How does a binder hold on to a surface where oily side chains sit among polar and charged ones? The site on this bacterial FHA domain-containing protein has a tryptophan and an isoleucine on its strands, with lysines, asparagines and glycine-containing loops around them. Covering nonpolar groups is generally favorable, but burying polar ones without a partner has a cost.

The target sequence is: MVKLVLSFQGVLVREYALDRPVLTIGRHQENDIVIDHMGVSGTHARVAVDGQSVILTDLRSTNGTYVNGHRVTEAELRPNDWISIGKHILTFKAGAR

The starting binder is a nanobody: QVQLQESGGGLVQAGGSLRLSCAASGNISGIFIMGWYRQAPGKEREFVAGIFSAGNTIYADSVKGRFTISRDNAKNTVYLQMNSLKPEDTAVYYCAVLKYSDDDSEPPNMYWGQGTQVTVSS

Predicted structure:
Amino acid sequence: MVKLVLSFQGVLVREYALDRPVLTIGRHQENDIVIDHMGVSGTHARVAVDGQSVILTDLRSTNGTYVNGHRVTEAELRPNDWISIGKHILTFKAGAR
Amino acid sequence: QVQLQESGGGLVQAGGSLRLSCAASGNISGIFIMGWYRQAPGKEREFVAGIFSAGNTIYADSVKGRFTISRDNAKNTVYLQMNSLKPEDTAVYYCAVLKYSDDDSEPPNMYWGQGTQVTVSS
């Protein structure tokens, strides 16, 4: 089971199981992962699960999507990658194999 | 705007340890994460370890359990304790800071040190 762990200022906010092919991330309430903060675009990014691969895509966000400190348009996530969207962090976790 | 000074690199045999230091100076307000990246010859720079302003830490999977990052807030300095070193840890290690402006409406900026060489011989 793979998940994204949302935190803010070092405090766990919520965990999100990646249990469907596509989840959206953004400030608007219709996103699967809602980050209601001014530094986050309404529809900011998406994560897609394709077999063994988890692909993060920036959806032309205003402030960018960062993986391990680097701005990305698209990135394949690896365990313990940290995604910053505004000042929120999503950490990619994979179960033991 | 932010100046980063690394120290502590060198040559060590496999199985050995090194401790890297990175002192930050200049405009240090708004630091979000301070940490370490490394670049081996012919490879892209990769994240190693970081400590967020809130104090929580994160490690690349390849170093978890062997490396420990810590911070001395009074000195604006982070340390990377590298134990059980392997030849594949050989790289230039760069201190880095990701910093937000006081105004959250702008993207963050990444600042880099000049790097310190770590060489692990078999």

Residues are numbered sequentially along each chain, not by an antibody scheme. All structures and outcomes here are predictions from a model, and none has been checked by experiment. Every swap is in the binder, and each variant is built on and compared with the reference, the highest-ranking design up to that point.

What does F32->D/I33->V/F52->Q do to the starting design? The variant ranks far lower. In the reference, CDR1's F32 rests on the target's K87 and I89, its neighbor I33 touches the target's W82, and CDR2's F52 spans W82 and I89. The variant has no reliable placement, so its contacts cannot be read. Trading two aromatic rings for polar groups while shortening position 33 plausibly removes too much nonpolar cover.

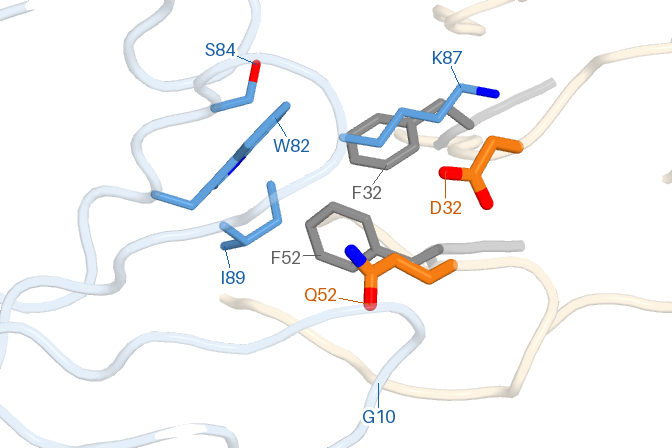
F32->D and F52->Q laid onto the earlier pose near the target's W82, K87 and I89, with old side chains in gray, new ones in orange and target residues in blue. These views use one predicted model apiece and draw its polar contacts as dashes; the text follows the consensus of the predictions, so the two can differ.

How does F32->N/F52->S/S105->V fare? It also ranks far lower, and again the model cannot settle on a pose. S105, in CDR3, only grazes the target's N63 in the reference, so losing the rings is the likelier cause. Both variants remove F32 and F52 together, leaving open which matters more.

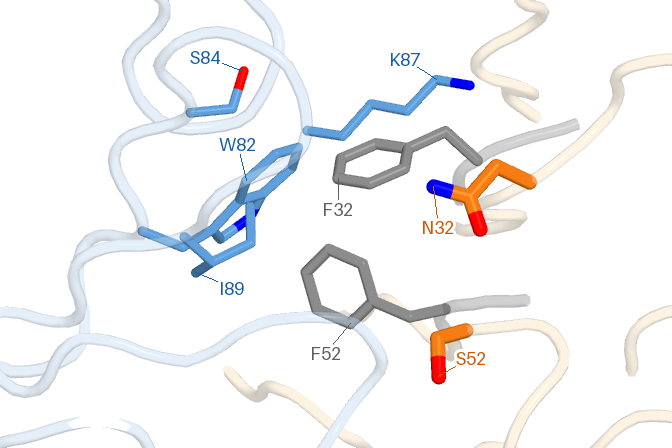
F32->N and F52->S laid onto the earlier pose beside the target's W82, K87 and I89.

What about F32->Q/A54->G/Y100->V? This variant ranks higher and becomes the reference. Q32 touches the target's Q9 and I89, so position 32 need not be aromatic. In CDR2, A54's contact with the target's Q9 gives way to a backbone-to-backbone hydrogen bond between G54 and the target's G10. In CDR3, V100 gives up tyrosine's hydrogen bond to the target's G86 backbone and lies against K87 and I89.

The whole pose shifts. The binder's framework loses its contacts with the target's N68 and H70 through F47 and Y37, while its E44 gains a salt bridge to the target's R78. Smaller side chains may permit this new seating, but no single swap can take the credit.

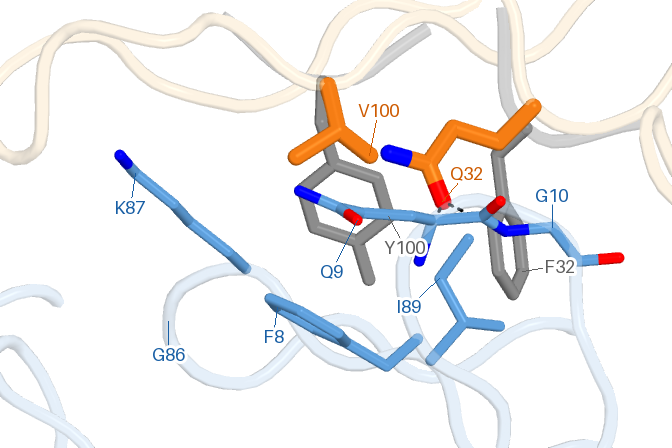
F32->Q and Y100->V near the target's Q9, K87 and I89, with the old binder laid onto the new pose.

Where does I33->L/N56->D land? It ranks lower. I33 reaches both W82 and I89 on the target, whereas leucine, which branches farther from the backbone, touches only W82. Position 56 in CDR2 stays against the target's L12 but now puts a charge beside that nonpolar side chain. Either leucine's shape or the charge could be responsible.

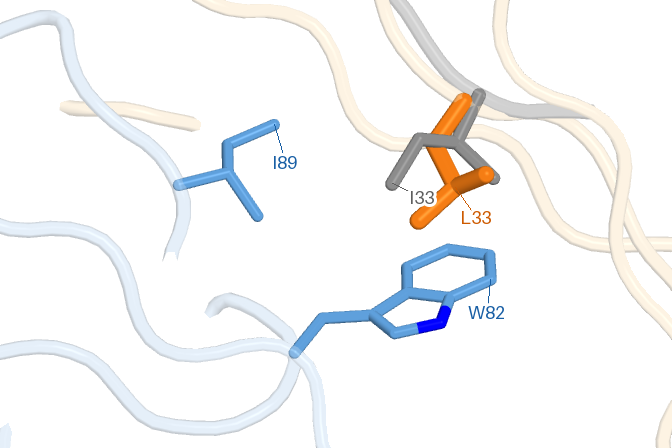
I33->L beside the target's W82 and I89.

What happens with P107->L alone? The design ranks lower. This CDR3 proline sits against the target's Y66, which leucine hardly reaches, and a new backbone hydrogen bond from the binder's S101 to the target's K87 does not compensate. Proline probably helps both by fitting against the aromatic ring and by restraining the loop.

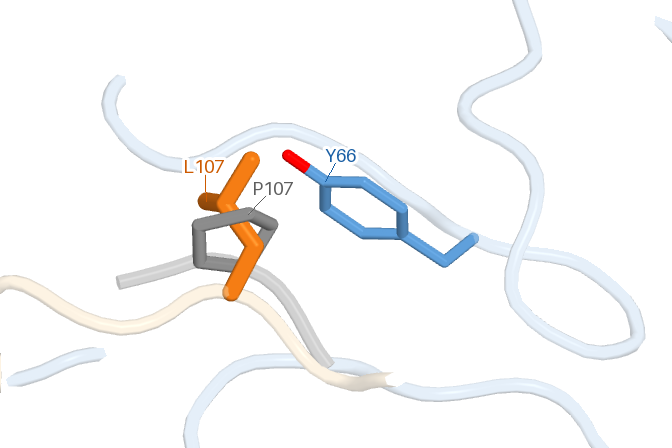
P107->L beside the target's Y66.

And I58->E alone? It ranks higher, and the reference now carries E58. In CDR2, isoleucine leans on the target's polar N80, while glutamate forms a salt bridge with the target's K93. This isolated swap suggests that the edge of the site beside W82 rewards a side chain able to make polar interactions.

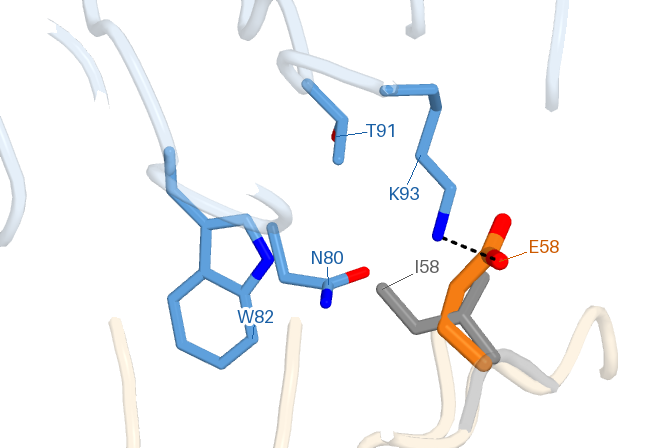
I58->E among the target's N80, W82, T91 and K93.

What comes of I33->V/S53->T? The pair ranks higher and is carried forward. V33 keeps the target's W82 and lets go of I89, while position 53 in CDR2 only brushes the target's Q9 and G10, before and after.

The neighbors change more. The binder's F52 moves from the target's L12 onto I89, N56 also leaves L12, and E58 trades its salt bridge for hydrogen bonds to the target's W82 and T91. Since L33 also gave up I89 and its variant ranked lower, this wider repacking is the more plausible explanation.

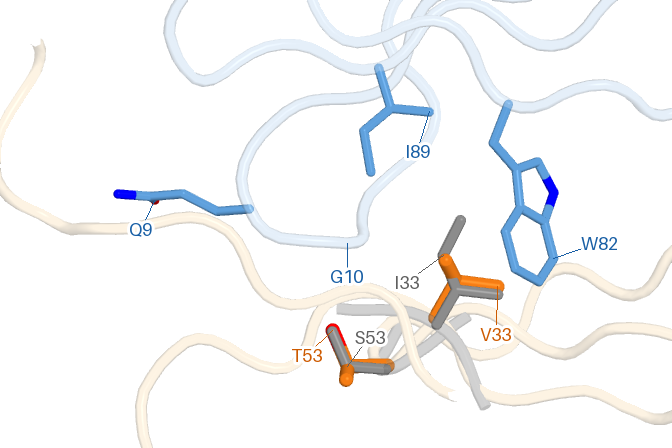
I33->V and S53->T with the target's Q9, G10, W82 and I89.

How does the interface take G54->H/G55->F? The variant ranks far lower. H54 presses on the target's G10 and V11 but lacks glycine's backbone hydrogen bond, and position 55 has no lasting contact either way. The binder's T53 gains a hydrogen bond to the target's Q9 backbone, but F52 leaves I89. Two large rings in place of glycines probably distort this CDR2 turn.

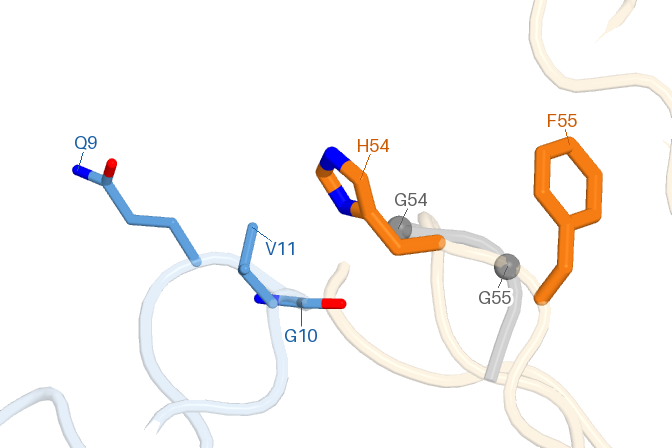
G54->H and G55->F near the target's Q9, G10 and V11.

Does S29->D make a difference? The ranking is about the same, and the reference keeps serine. Neither residue at this CDR1 position stays in touch with the target, so the added charge has no evident partner or obstacle.

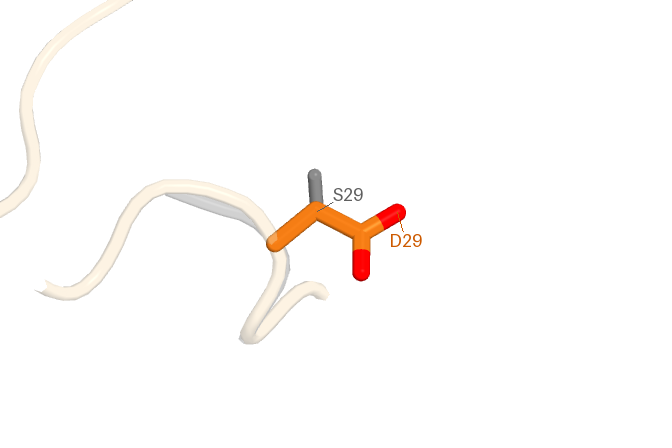
S29->D, with no target residue close enough to be drawn.

What follows from E58->I/V100->E/M110->H? The design ranks far lower, with no dependable pose. In the reference, E58 hydrogen-bonds to the target's W82 and T91, V100 covers K87 and I89, and CDR3's M110 lies on N68 and W82. Isoleucine cannot make those side-chain bonds, and the other swaps put polar groups where nonpolar ones fitted, so all three are suspects.

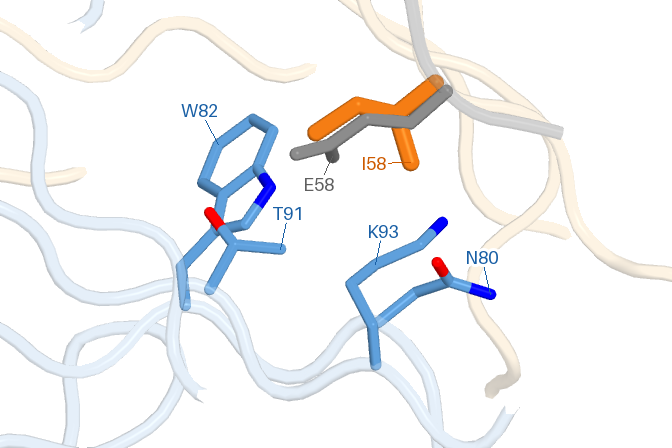
E58->I near the target's N80, W82, T91 and K93.

How does G54->N/Y59->W/S101->R compare? It ranks far lower. N54 bonds to the target's G10 backbone and touches V11, but glycine's backbone-to-backbone pairing is gone. Position 59 in CDR2 remains peripheral. R101 reaches the backbone of the target's N63, where serine only skimmed K87, and the binder's D104 loses its salt bridge to K87. The new contacts may come at the price of disturbing both loops.

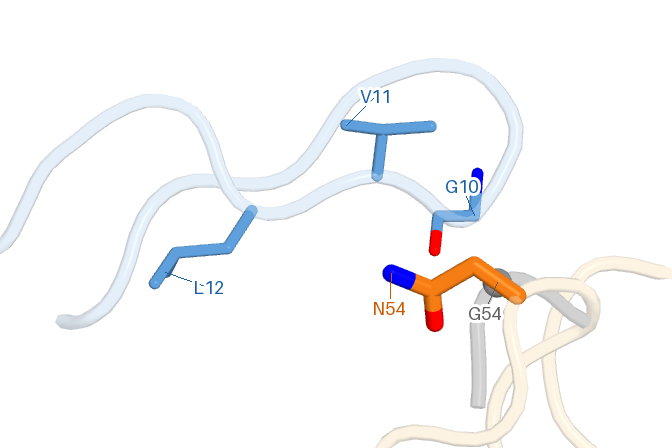
G54->N beside the target's G10, V11 and L12.

What is the effect of G35->L/G55->Y/E58->L? This variant, too, ranks far lower. L35 in CDR1 meets the target's W82, which glycine scarcely touched, and Y55 finds no steady partner. L58 contacts the target's W82, T91 and K93 without glutamate's hydrogen bonds. The binder's F52 switches from I89 to W82 and M110 loses W82, suggesting that extra bulk around the tryptophan displaces existing packing.

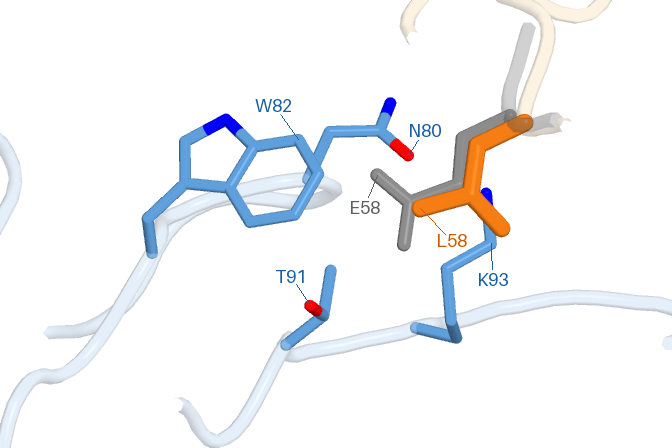
E58->L among the target's N80, W82, T91 and K93.

Where does E58->Q/D104->S/N109->K leave the design? It ranks higher and takes over as the reference. Q58 gives up the target's T91 but hydrogen-bonds to W82 and to N80, including its backbone. An amide can donate as well as accept hydrogen bonds, which may suit these partners better than a carboxylate.

In CDR3, S104 gives up aspartate's salt bridge to the target's K87, showing that this bridge is dispensable here. Position 109 has no steady contact before or after. Q58 is the most visible explanation, though it is not tested alone.

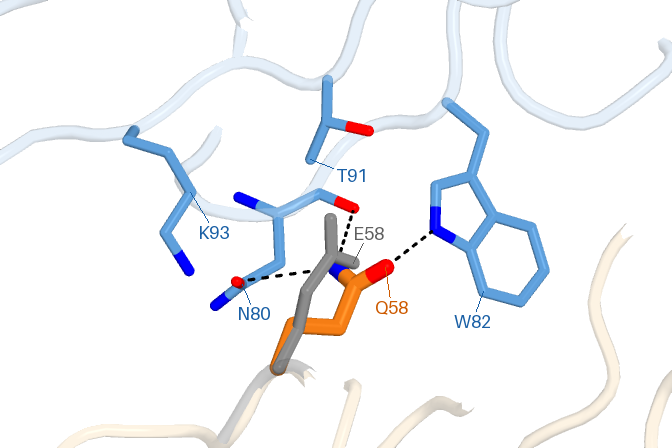
E58->Q with the target's N80, W82, T91 and K93.

What does F52->M/Q58->I bring? A lower rank. M52 keeps the target's S7 and G10 but misses I89, which phenylalanine reaches. I58 lies against the target's W82, T91 and K93 with none of glutamine's hydrogen bonds. Nonpolar contact alone seems not to replace what the ring and the amide provide.

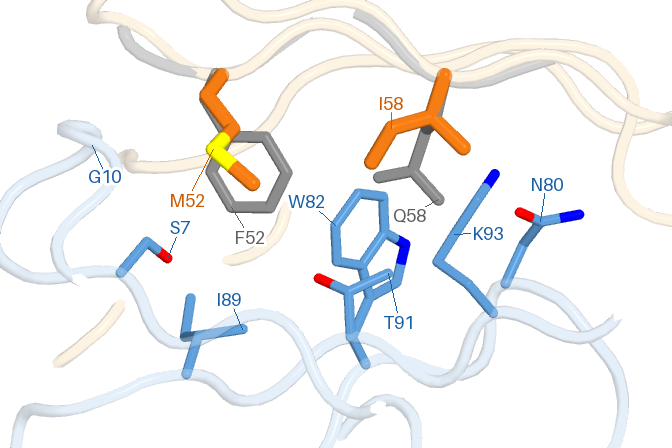
F52->M and Q58->I near the target's S7, G10, N80, W82 and I89.

How does G50->A/G54->D/Y59->I turn out? It ranks lower. D54 keeps the backbone pairing with the target's G10, touches V11 and bonds to the L12 backbone, and the binder's T53 also pairs with G10. A50 in CDR2 makes firmer contact with the target's W82, while I59 drifts out of reach. However, the binder's F47 loses W82 and F52 loses I89, and that central packing may matter more than the added bonds.

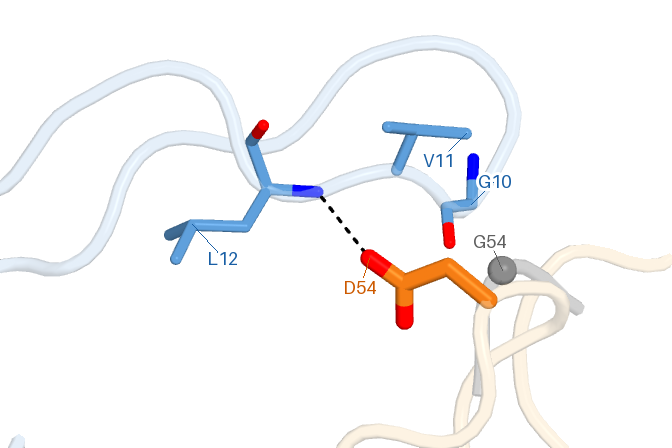
G54->D beside the target's G10, V11 and L12.

What about L98->V/V100->I in CDR3? The pair ranks lower. L98 bridges the target's W82 and I89, but the shorter valine reaches only W82. I100 touches the same target residues as V100, K87 and I89, so the lost reach at position 98 is the clearer suspect.

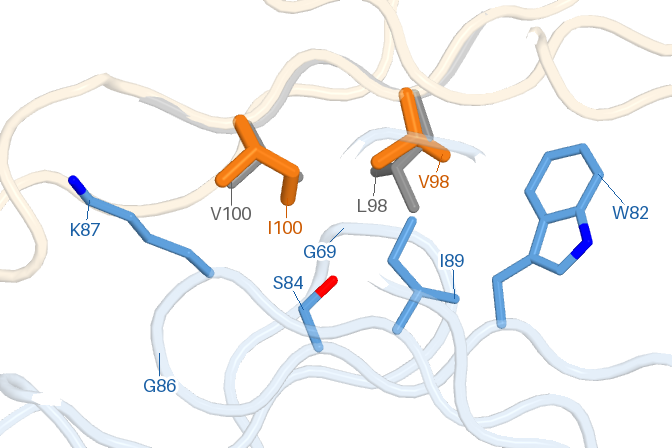
L98->V and V100->I near the target's W82, K87 and I89.

What happens when V33->I/Q58->I restores two starting residues? The result ranks lower. I33 regains the target's I89, but the binder's F52 leaves it for L12, which N56 also touches again. I58 makes only glancing contacts in place of glutamine's hydrogen bonds. Positions 33 and 52 appear to compete for I89, although the lost bonds alone might explain the drop.

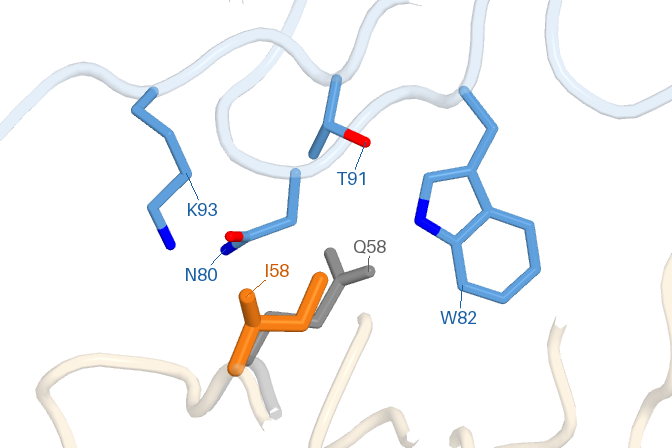
Q58->I near the target's N80, W82, T91 and K93.

How does F52->Y/Y59->H/V100->A rank? Lower than the reference. Y52 gains a hydrogen bond to the target's T91 and touches L12, but leaves I89. A100 no longer holds the target's K87 or I89, H59 stays marginal, and the binder's Q32 loses the target's Q9. Uncovering I89 from two sides probably outweighs the new bond.

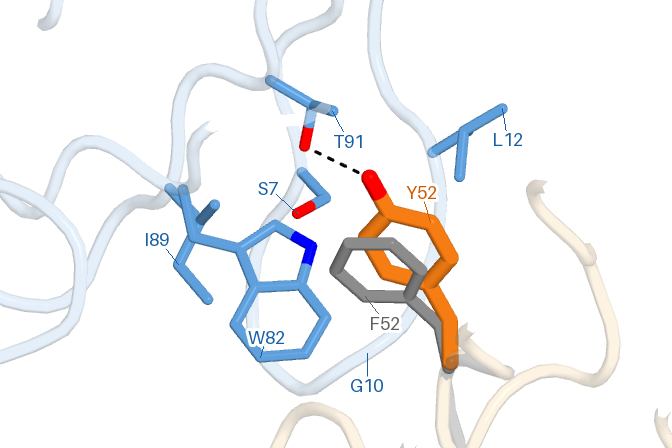
F52->Y with the target's S7, G10, L12, I89 and T91.

Which design is best overall? It is the one reached with E58->Q/D104->S/N109->K, which ranks far higher than the start and has a confidently predicted interface. Its accumulated swaps are F32->Q/I33->V/S53->T/A54->G/I58->Q/Y100->V/D104->S/N109->K.

Its sequence is: QVQLQESGGGLVQAGGSLRLSCAASGNISGIQVMGWYRQAPGKEREFVAGIFTGGNTQYADSVKGRFTISRDNAKNTVYLQMNSLKPEDTAVYYCAVLKVSDDSSEPPKMYWGQGTQVTVSS

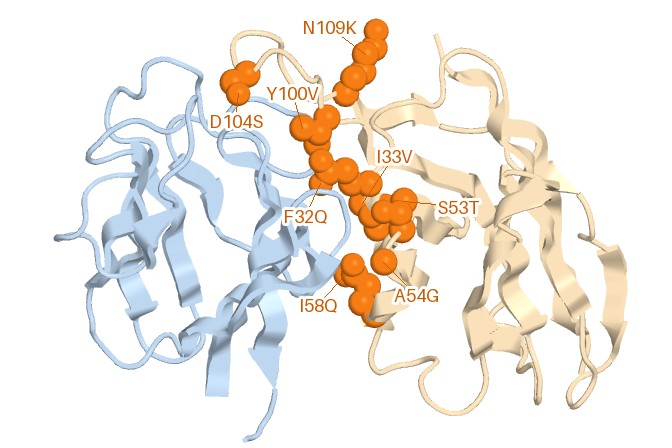
The whole final complex, with the target in pale blue, the binder in pale orange and side chains that differ from the start as orange spheres.

So what does this target want from a binder? The predictions favor fitted nonpolar cover over the target's W82 and I89. The binder's V33, Y37, F47 and M110 gather around W82, F52 and V100 cover I89, and L98 is long enough to bridge both. Around that center, they favor glycine at binder position 54 against the target's G10, a hydrogen-bonding side chain such as glutamine at 58 beside the target's N80 and W82, and proline at 107 against the target's Y66. The binder's Q32 on the target's Q9 and I89, and its E44 paired with the target's R78, complete the rim.

The predictions disfavor replacing F52, putting a nonpolar residue at 58, adding bulk at 54 and 55, crowding the target's W82, and shortening L98 or V100. Most of these warnings come from combined swaps and are therefore inferences, but extra contacts repeatedly fail to lift a variant that loses packing on the target's W82 or I89.